# Redesigning a nanobody against a RimI-like acetylase

The target is the ribosomal protein S18 acetylase RimI-like enzyme from Spelaeicoccus albus: MNGLRDIGQVRKQSAVFNIRGASRSDLTGLLEVQRQAGRSTSSRFCDAISQSISDPSLRFVVAKSDDVLVGWAKTKHFEDPDKAAPAGHYLMGVTVAPNFRRMGVASALVKTRLDWIRQRDNLAYYFTNVSNEASIALHRNPDFYEFARGPQFRSIPFDGEHGILSCANLR

The starting nanobody, numbered sequentially along its chain: QVQLVESGGGLVQSGDSLRLSCTASGRTSGIMDMGWYRQAPGKRRELVADIRRFGRIYYADSVKGRFTISRDNTKDTVYLQMNSLKPEDTAVYYCNAFVFPEPKFYWGKGTQVTVSS

Co-folded model of the target and the binder:
């Protein structure tokens, strides 16, 4: 592990950002974050994201720096269990513009979603590929720990080894 | 299944100390977190202190500096040292454990703590 994550001057100017609930006025900025991250910007994605903003089973949040969207994330509430995945609130979908990575945006998106869940539930879940070391490290600070492994969770398949399903005690 | 048994409650005077203990039995290898909650008559159950499997400790603001939580993993026991007790600390104190692999909370039956003025 190198010391580049401790370079203070990189975080001083770009560490100031705000997180709030998404609205339809954010659609253009969301598409730009997608483009910058090399992710889909199709009309099907635009329709899906617009529907997600108004979906009561989702909590959709955006991060802004100087009035520019730099990231977004979702929380999804599932009413029923699905095999090994319990019913409850899941951290799902996070994208941070490449130029704003390593500046605390992803951590703040996790914290904001967990603060929202804590008002409604005692547990939060997330899943990722066991090889995704960055995601696992990101979720260690809010005390997510693995309780199951499998080839898919909530209809999301995992290549290679397996997916891991983790839980945080919010109490 | 995990079973939790509290002990150490009682009637004390304001300013006194008490030490609560809670011992887990059953399938204890999956215990992640242990902690203490309390419920006064007519009030909601509230967190007092929690100690996580990997060492993080949380306290309610109302007890910080007066109460200390600790854990002995060799005995599957959690302790709550309660100093400088006040009448406002009067409640039933419940032991709690958070257990894997099926993420689930288990509760003890509680122990009464009564602090007279």
């Amino acid at each position: 592990m190198n010391g580049l994550r401790d370079i203070g001057q990189v975080r001083k100017q770009s560490a100031v950002f705000n997180i709030r609930g998404a609205s339809r006025s954010d659609l253009t900025g969301l598409l730009e974050v997608q483009r910058q991250a090399g992710r889909s910007t199709s009309s099907r994605f635009c329709d899906a994201i617009s529907q997600s903003i108004s979906d009561p089973s989702l909590r959709f949040v955006v991060a802004k720096s100087d009035d520019v969207l730099v990231g977004w994330a979702k929380t999804k509430h599932f009413e029923d269990p699905d095999k090994a995945a319990p019913a409850g609130h899941y951290l799902m979908g996070v994208t941070v513009a490449p130029n704003f990575r390593r500046m605390g945006v992803a951590s703040a998106l996790v914290k904001t979603r967990l603060d929202w869940i804590r008002q409604r539930d005692n547990l939060a879940y997330y899943f990722t590929n066991v090889s995704n070391e960055a995601s696992i490290a990101l979720h260690r600070n809010p005390d997510f720990y693995e309780f199951a492994r499998g080839p898919q969770f909530r209809s999301i398949p995992f290549d290679g080894e397996h997916g891991i399903l983790s839980c945080a005690n919010l109490r | 299944q995990v079973q939790l048994v509290e002990s150490g409650g009682g009637l004390v005077q304001s300013g006194d100390s008490l030490r609560l203990s809670c011992t887990a039995s059953g399938r204890t290898s999956g215990i992640m977190d242990m902690g203490w909650y309390r419920q006064a008559p007519g009030k909601r159950r509230e967190l007092v202190a929690d100690i996580r499997r990997f060492g993080r400790i949380y306290y309610a603001d109302s007890v910080k500096g007066r109460f200390t939580i600790s854990r002995d993993n060799t005995k599957d026991t959690v302790y709550l040292q309660m100093n400088s007790l006040k009448p406002e600390d009067t409640a039933v104190y419940y032991c709690n454990a958070f257990v894997f692999p099926e993420p689930k909370f288990y509760w003890g039956k509680g122990t009464q703590v009564t602090v007279s003025s």

All structures and binding outcomes here were computed, and none was measured.

## Trial 1: Phe98 to Asn and Phe105 to Lys

The calculation strongly disfavored this pair of CDR3 replacements. Both phenylalanines had rested against the target's Leu123 and Asn169, with Phe105 also reaching Asn122 and Arg171. The variant found no reliable binding position, perhaps because polar side chains cover leucine poorly.

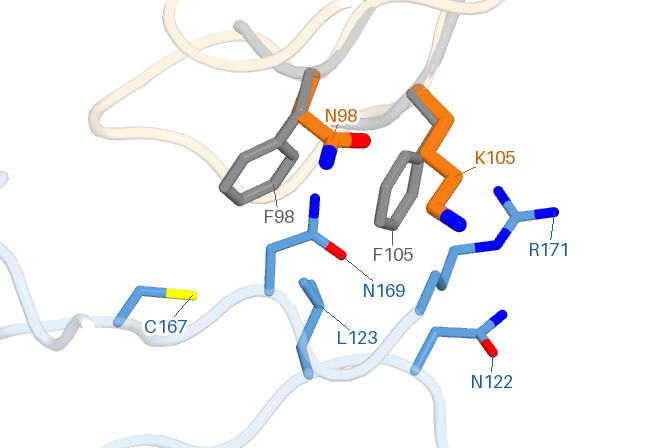
Phe98 to Asn and Phe105 to Lys (old side chains gray, new orange), overlaid on the parent pose near target Leu123, Asn169 and Arg171 (blue). In every panel, a dashed line is a polar contact in that particular model; some don't hold up in repeat predictions, and the text doesn't count them.

## Trial 2: Pro101 to Phe and Phe105 to Thr

These CDR3 replacements came out far behind in the prediction. Pro101 had only grazed the target's Phe147, whereas Phe105 had covered a broad patch. With no dependable model of the complex, either a reshaped loop or the missing ring could be responsible.

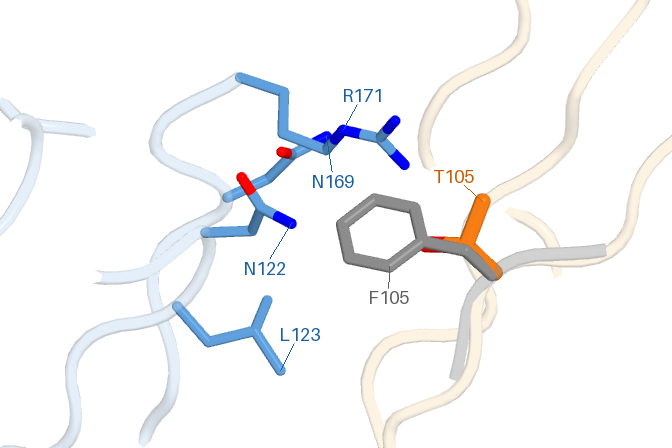
Phe105 to Thr, overlaid on the parent pose beside target Asn122, Leu123, Asn169 and Arg171.

## Trial 3: Asp33 to Thr

Predicted binding was sharply reduced by this single CDR1 replacement. Asp33 had hydrogen-bonded to the target's Asn169, and the variant could not be placed with confidence. Threonine can form hydrogen bonds too, but probably lacks the reach or charge needed here.

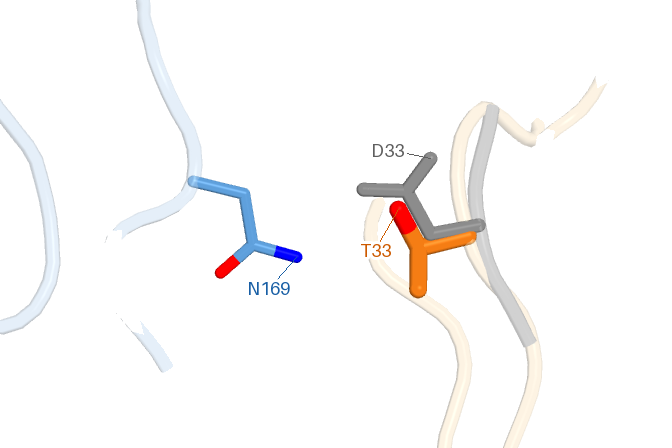
Asp33 to Thr, overlaid on the parent pose next to target Asn169.

## Trial 4: Phe105 to Tyr

Adding a hydroxyl to this CDR3 ring was disfavored by the calculation. Tyr105 gained hydrogen bonds to the target's Asn169 and Asn122 backbone, but gave up phenylalanine's packing on Leu123 and Arg171. That arginine also lost its hydrogen bond with the binder's Tyr37 and its packing with Trp107. The new bonds apparently did not repay those losses.

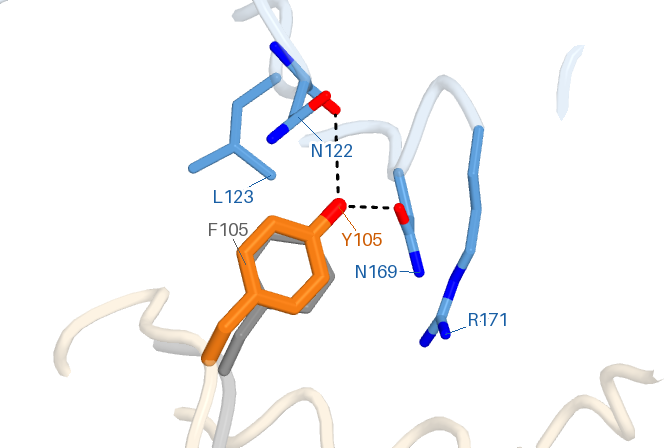
Phe105 to Tyr, with target Asn122, Leu123, Asn169 and Arg171.

## Trial 5: Phe54 to Tyr and Phe105 to Val

This variant came out behind in the prediction. In CDR2, Phe54 had leaned on the target's Tyr145, but Tyr54 made no lasting contact. Val105 merely brushed Leu123 and Asn169, likely too small to stand in for the ring. The target's Arg171 also traded the binder's Tyr37 for Leu47 and lay near the like-charged Arg52. The cost cannot be assigned to one replacement.

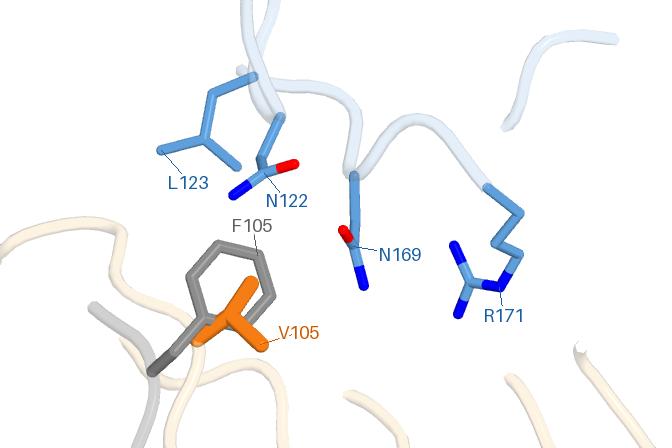
Phe105 to Val, with target Asn122, Leu123, Asn169 and Arg171.

## Trial 6: Phe54 to Val and Phe100 to Tyr

The pair was heavily disfavored by the calculation. Both original rings had touched the target's Tyr145, and Phe100, in CDR3, also lay against Phe147 and Cys167. A hydroxyl may suit that largely nonpolar patch poorly, though there was no trustworthy pose to separate its effect from the valine's.

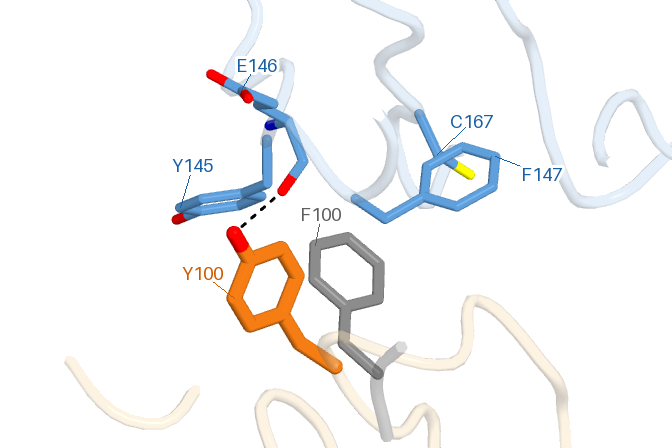
Phe100 to Tyr, with target Tyr145, Glu146, Phe147 and Cys167.

## Trial 7: Phe98 to Thr

On its own, this CDR3 replacement greatly reduced predicted binding. Phe98 had covered the target's Leu123 and Asn169, and the threonine variant had no convincing fit. A small polar side chain seems unable to fill that space. After seven trials, the starting design was still the parent sequence.

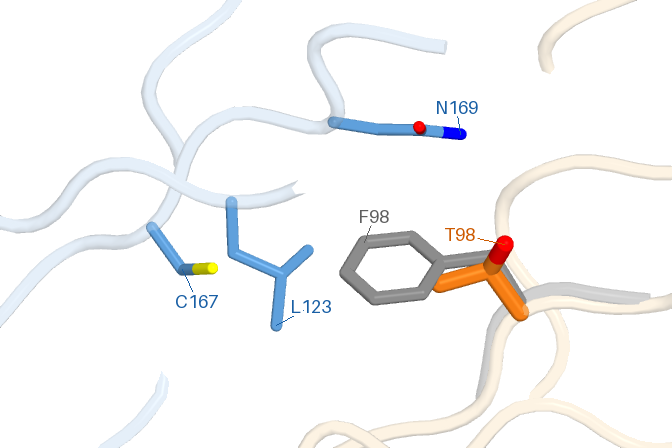
Phe98 to Thr, overlaid on the parent pose near target Leu123, Cys167 and Asn169.

## Trial 8: Tyr58 to Arg and Phe100 to Leu

Predicted binding was improved, and this variant became the parent sequence. In CDR2, Tyr58 had hydrogen-bonded to the target's Asp143, while the longer Arg58 reached the backbone of Arg171. Leu100 kept phenylalanine's contacts with Tyr145, Phe147 and Cys167, suggesting that this patch needs no aromatic ring.

Elsewhere, the binder's Asp33 gained a hydrogen bond to Tyr145 and Phe98 reached Cys167. Hydrogen bonds from its Tyr37 to Arg171 and from its Arg56 to the Asn141 backbone disappeared. The gain belongs to the two replacements together.

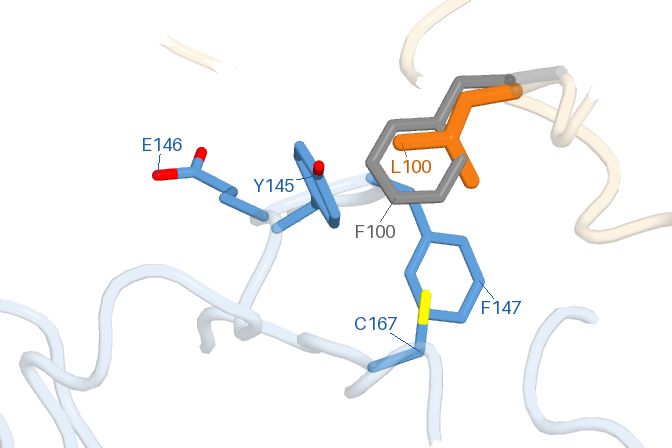
Phe100 to Leu, with target Tyr145, Glu146, Phe147 and Cys167.

## Trial 9: Met32 to Leu and Arg52 to Gln

These replacements fell far behind the new parent sequence in the prediction. Met32, in CDR1, had rested on the target's Tyr145. Arg52, in CDR2, had lain against Asn169 and hydrogen-bonded to its backbone. Glutamine is shorter and uncharged, and leucine is branched, so either might explain why the variant's placement became uncertain.

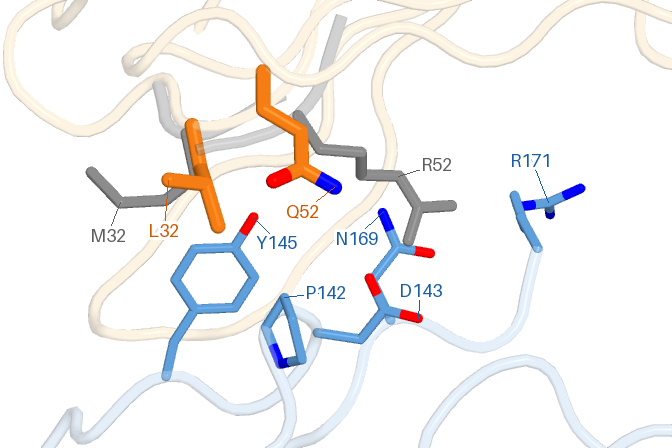
Met32 to Leu and Arg52 to Gln, overlaid on the parent pose near target Asp143, Tyr145, Asn169 and Arg171.

## Trial 10: Arg53 to His

The calculation favored this CDR2 replacement, which was carried into the parent sequence. Arg53 had hardly met the target's Tyr145, whereas His53 packed against it and hydrogen-bonded to it through its own backbone. The binder's Phe54 now reached Arg140, and Arg56 bonded to both the side chain and backbone of Asn141. The compact ring probably let the whole loop settle closer.

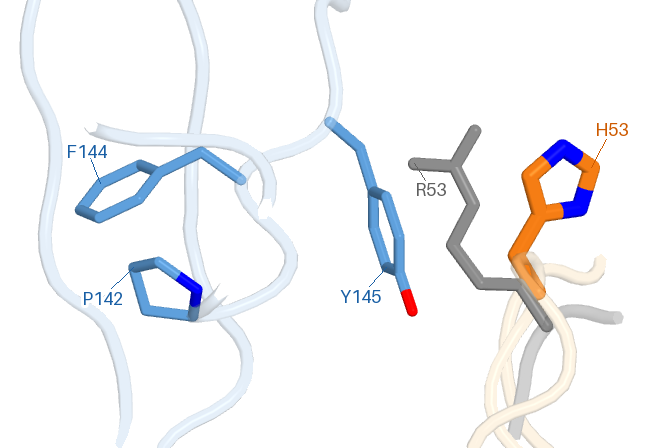
Arg53 to His, with target Pro142, Phe144 and Tyr145.

## Trial 11: Phe98 to Tyr and Leu100 to Phe

Predicted binding was greatly reduced with these CDR3 replacements. Phe98 had sat among the target's Leu123, Tyr145, Cys167 and Asn169, with Leu100 sharing Tyr145 and Cys167. No credible complex emerged. Position 100 had held phenylalanine in the starting design, so the hydroxyl at 98 is the likelier problem, though the two larger side chains may have crowded each other.

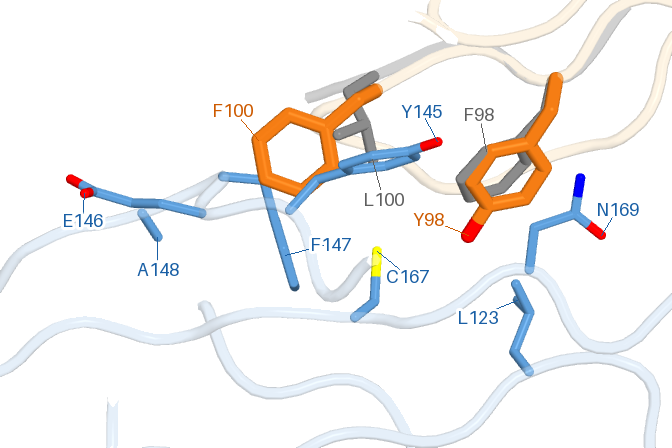
Phe98 to Tyr and Leu100 to Phe, overlaid on the parent pose near target Leu123, Tyr145, Phe147, Cys167 and Asn169.

## Trial 12: Phe54 to Ser and Leu100 to Phe

This pair left predicted binding essentially unchanged and was not kept. Ser54 only skimmed the target's Asp143 and Tyr145, where phenylalanine had packed on Arg140 and Tyr145. Phe100 retained leucine's contacts and added Glu146. The binder's Asp33 and His53 lost their hydrogen bonds to Tyr145, so those bonds appear dispensable in this setting.

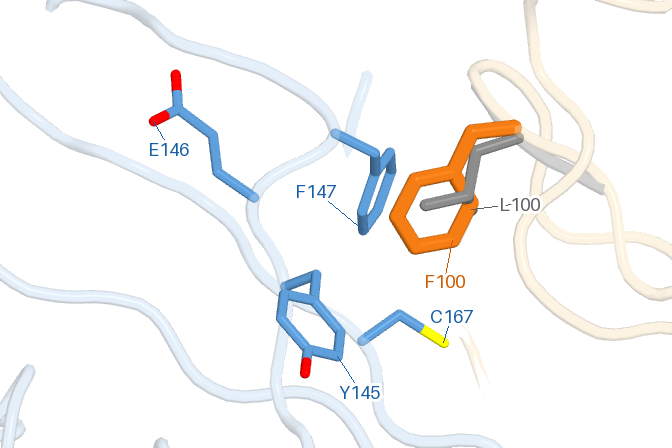
Leu100 to Phe, with target Tyr145, Glu146, Phe147 and Cys167.

## Trial 13: Met32 to Asn and Phe54 to Ser

The combination was disfavored by the calculation. Asn32 kept little of methionine's contact with the target's Tyr145, while Ser54 swapped ring packing for hydrogen bonds to Asp143 and, through its backbone, Tyr145. The binder's Asp33 and His53 again lost their bonds to Tyr145. Since that loss had been tolerated before, the missing nonpolar cover at position 32 is a more plausible cause.

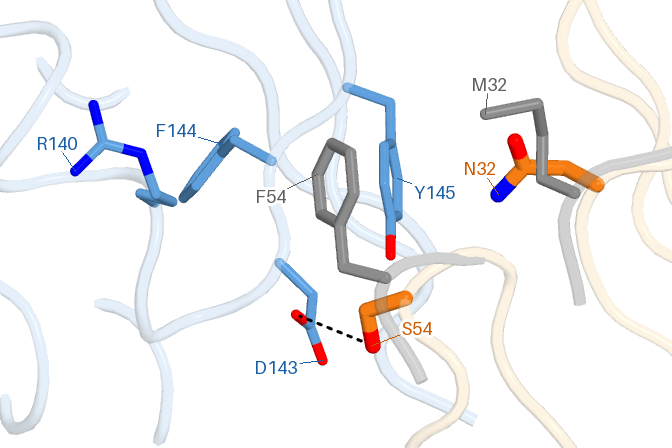
Met32 to Asn and Phe54 to Ser, with target Arg140, Asp143, Phe144 and Tyr145.

## Trial 14: Phe54 to Ser

Alone, this CDR2 replacement came out about level in the prediction, and the parent sequence stayed as it was. A hydrogen bond to the target's Asp143 seemingly made up for the ring's packing on Arg140 and Tyr145.

This result points to Met32 to Asn as the cost in trial 13. It also implies that Leu100 to Phe was roughly neutral in trial 12, hinting that Arg58 mattered more than Leu100 in trial 8.

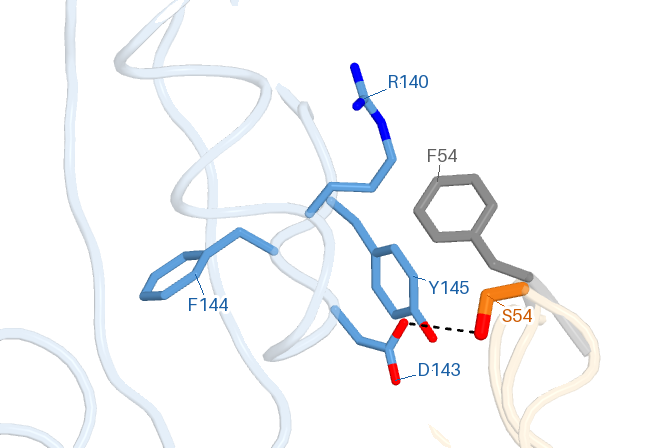
Phe54 to Ser, with target Arg140, Asp143, Phe144 and Tyr145.

## Trial 15: Arg52 to Tyr and Phe105 to Asp

The calculation put this variant far behind. Arg52 had hydrogen-bonded to the target backbone at Asn169 and Arg171, a span tyrosine could hardly match. Asp105 put a charge where a ring had covered Leu123 and its neighbors. Either change could have left the variant without a well-defined binding position.

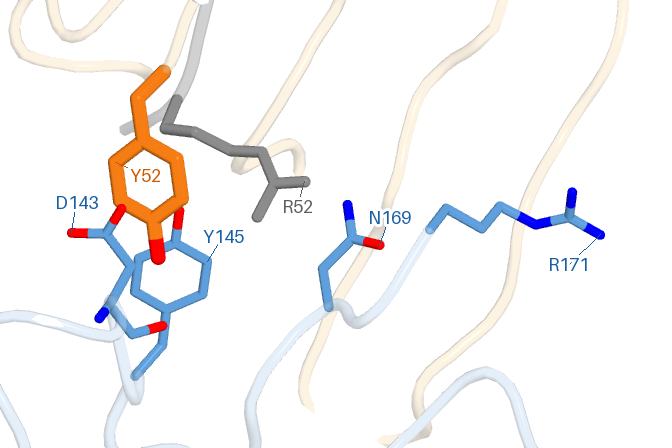
Arg52 to Tyr, overlaid on the parent pose near target Asp143, Tyr145, Asn169 and Arg171.

## The final design

The best design was that of trial 10, carrying Arg53 to His, Tyr58 to Arg and Phe100 to Leu. Its modelled interface was confident, and its predicted binding was far better than that of the starting design.

Final sequence: QVQLVESGGGLVQSGDSLRLSCTASGRTSGIMDMGWYRQAPGKRRELVADIRHFGRIRYADSVKGRFTISRDNTKDTVYLQMNSLKPEDTAVYYCNAFVLPEPKFYWGKGTQVTVSS

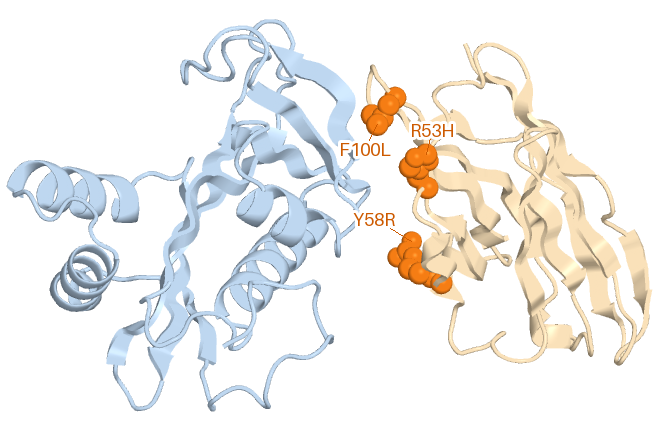
The final complex, with the target in pale blue, the binder in pale orange and the side chains that differ from the start as orange spheres.

## What this target wants from a binder

The predictions favor nonpolar cover over the target's strand residues Leu123, Tyr145, Phe147 and Cys167. In CDR3, that means phenylalanine at 98 and 105, either leucine or phenylalanine at 100, and the untested Pro103 alongside. On the target's Tyr145, they favor the binder's Met32 over asparagine and His53 over arginine.

Around that patch, the predictions favor polar side chains with the right reach. The binder's Asp33 bonds to the target's Asn169, Arg52 and Arg58 engage the backbone at Asn169 or Arg171, and Arg56 meets Asn141 and Asp143. Of these, only Asp33 was replaced alone. Binder position 54 accepted either phenylalanine or serine.

The changes to avoid are threonine at 33 and any shrinking or added polarity at 98 or 105. Every variant altered at those two rings or at Arg52 fell behind, though most carried a second replacement. Even a single hydroxyl at 105, with new hydrogen bonds to show for it, reduced predicted binding.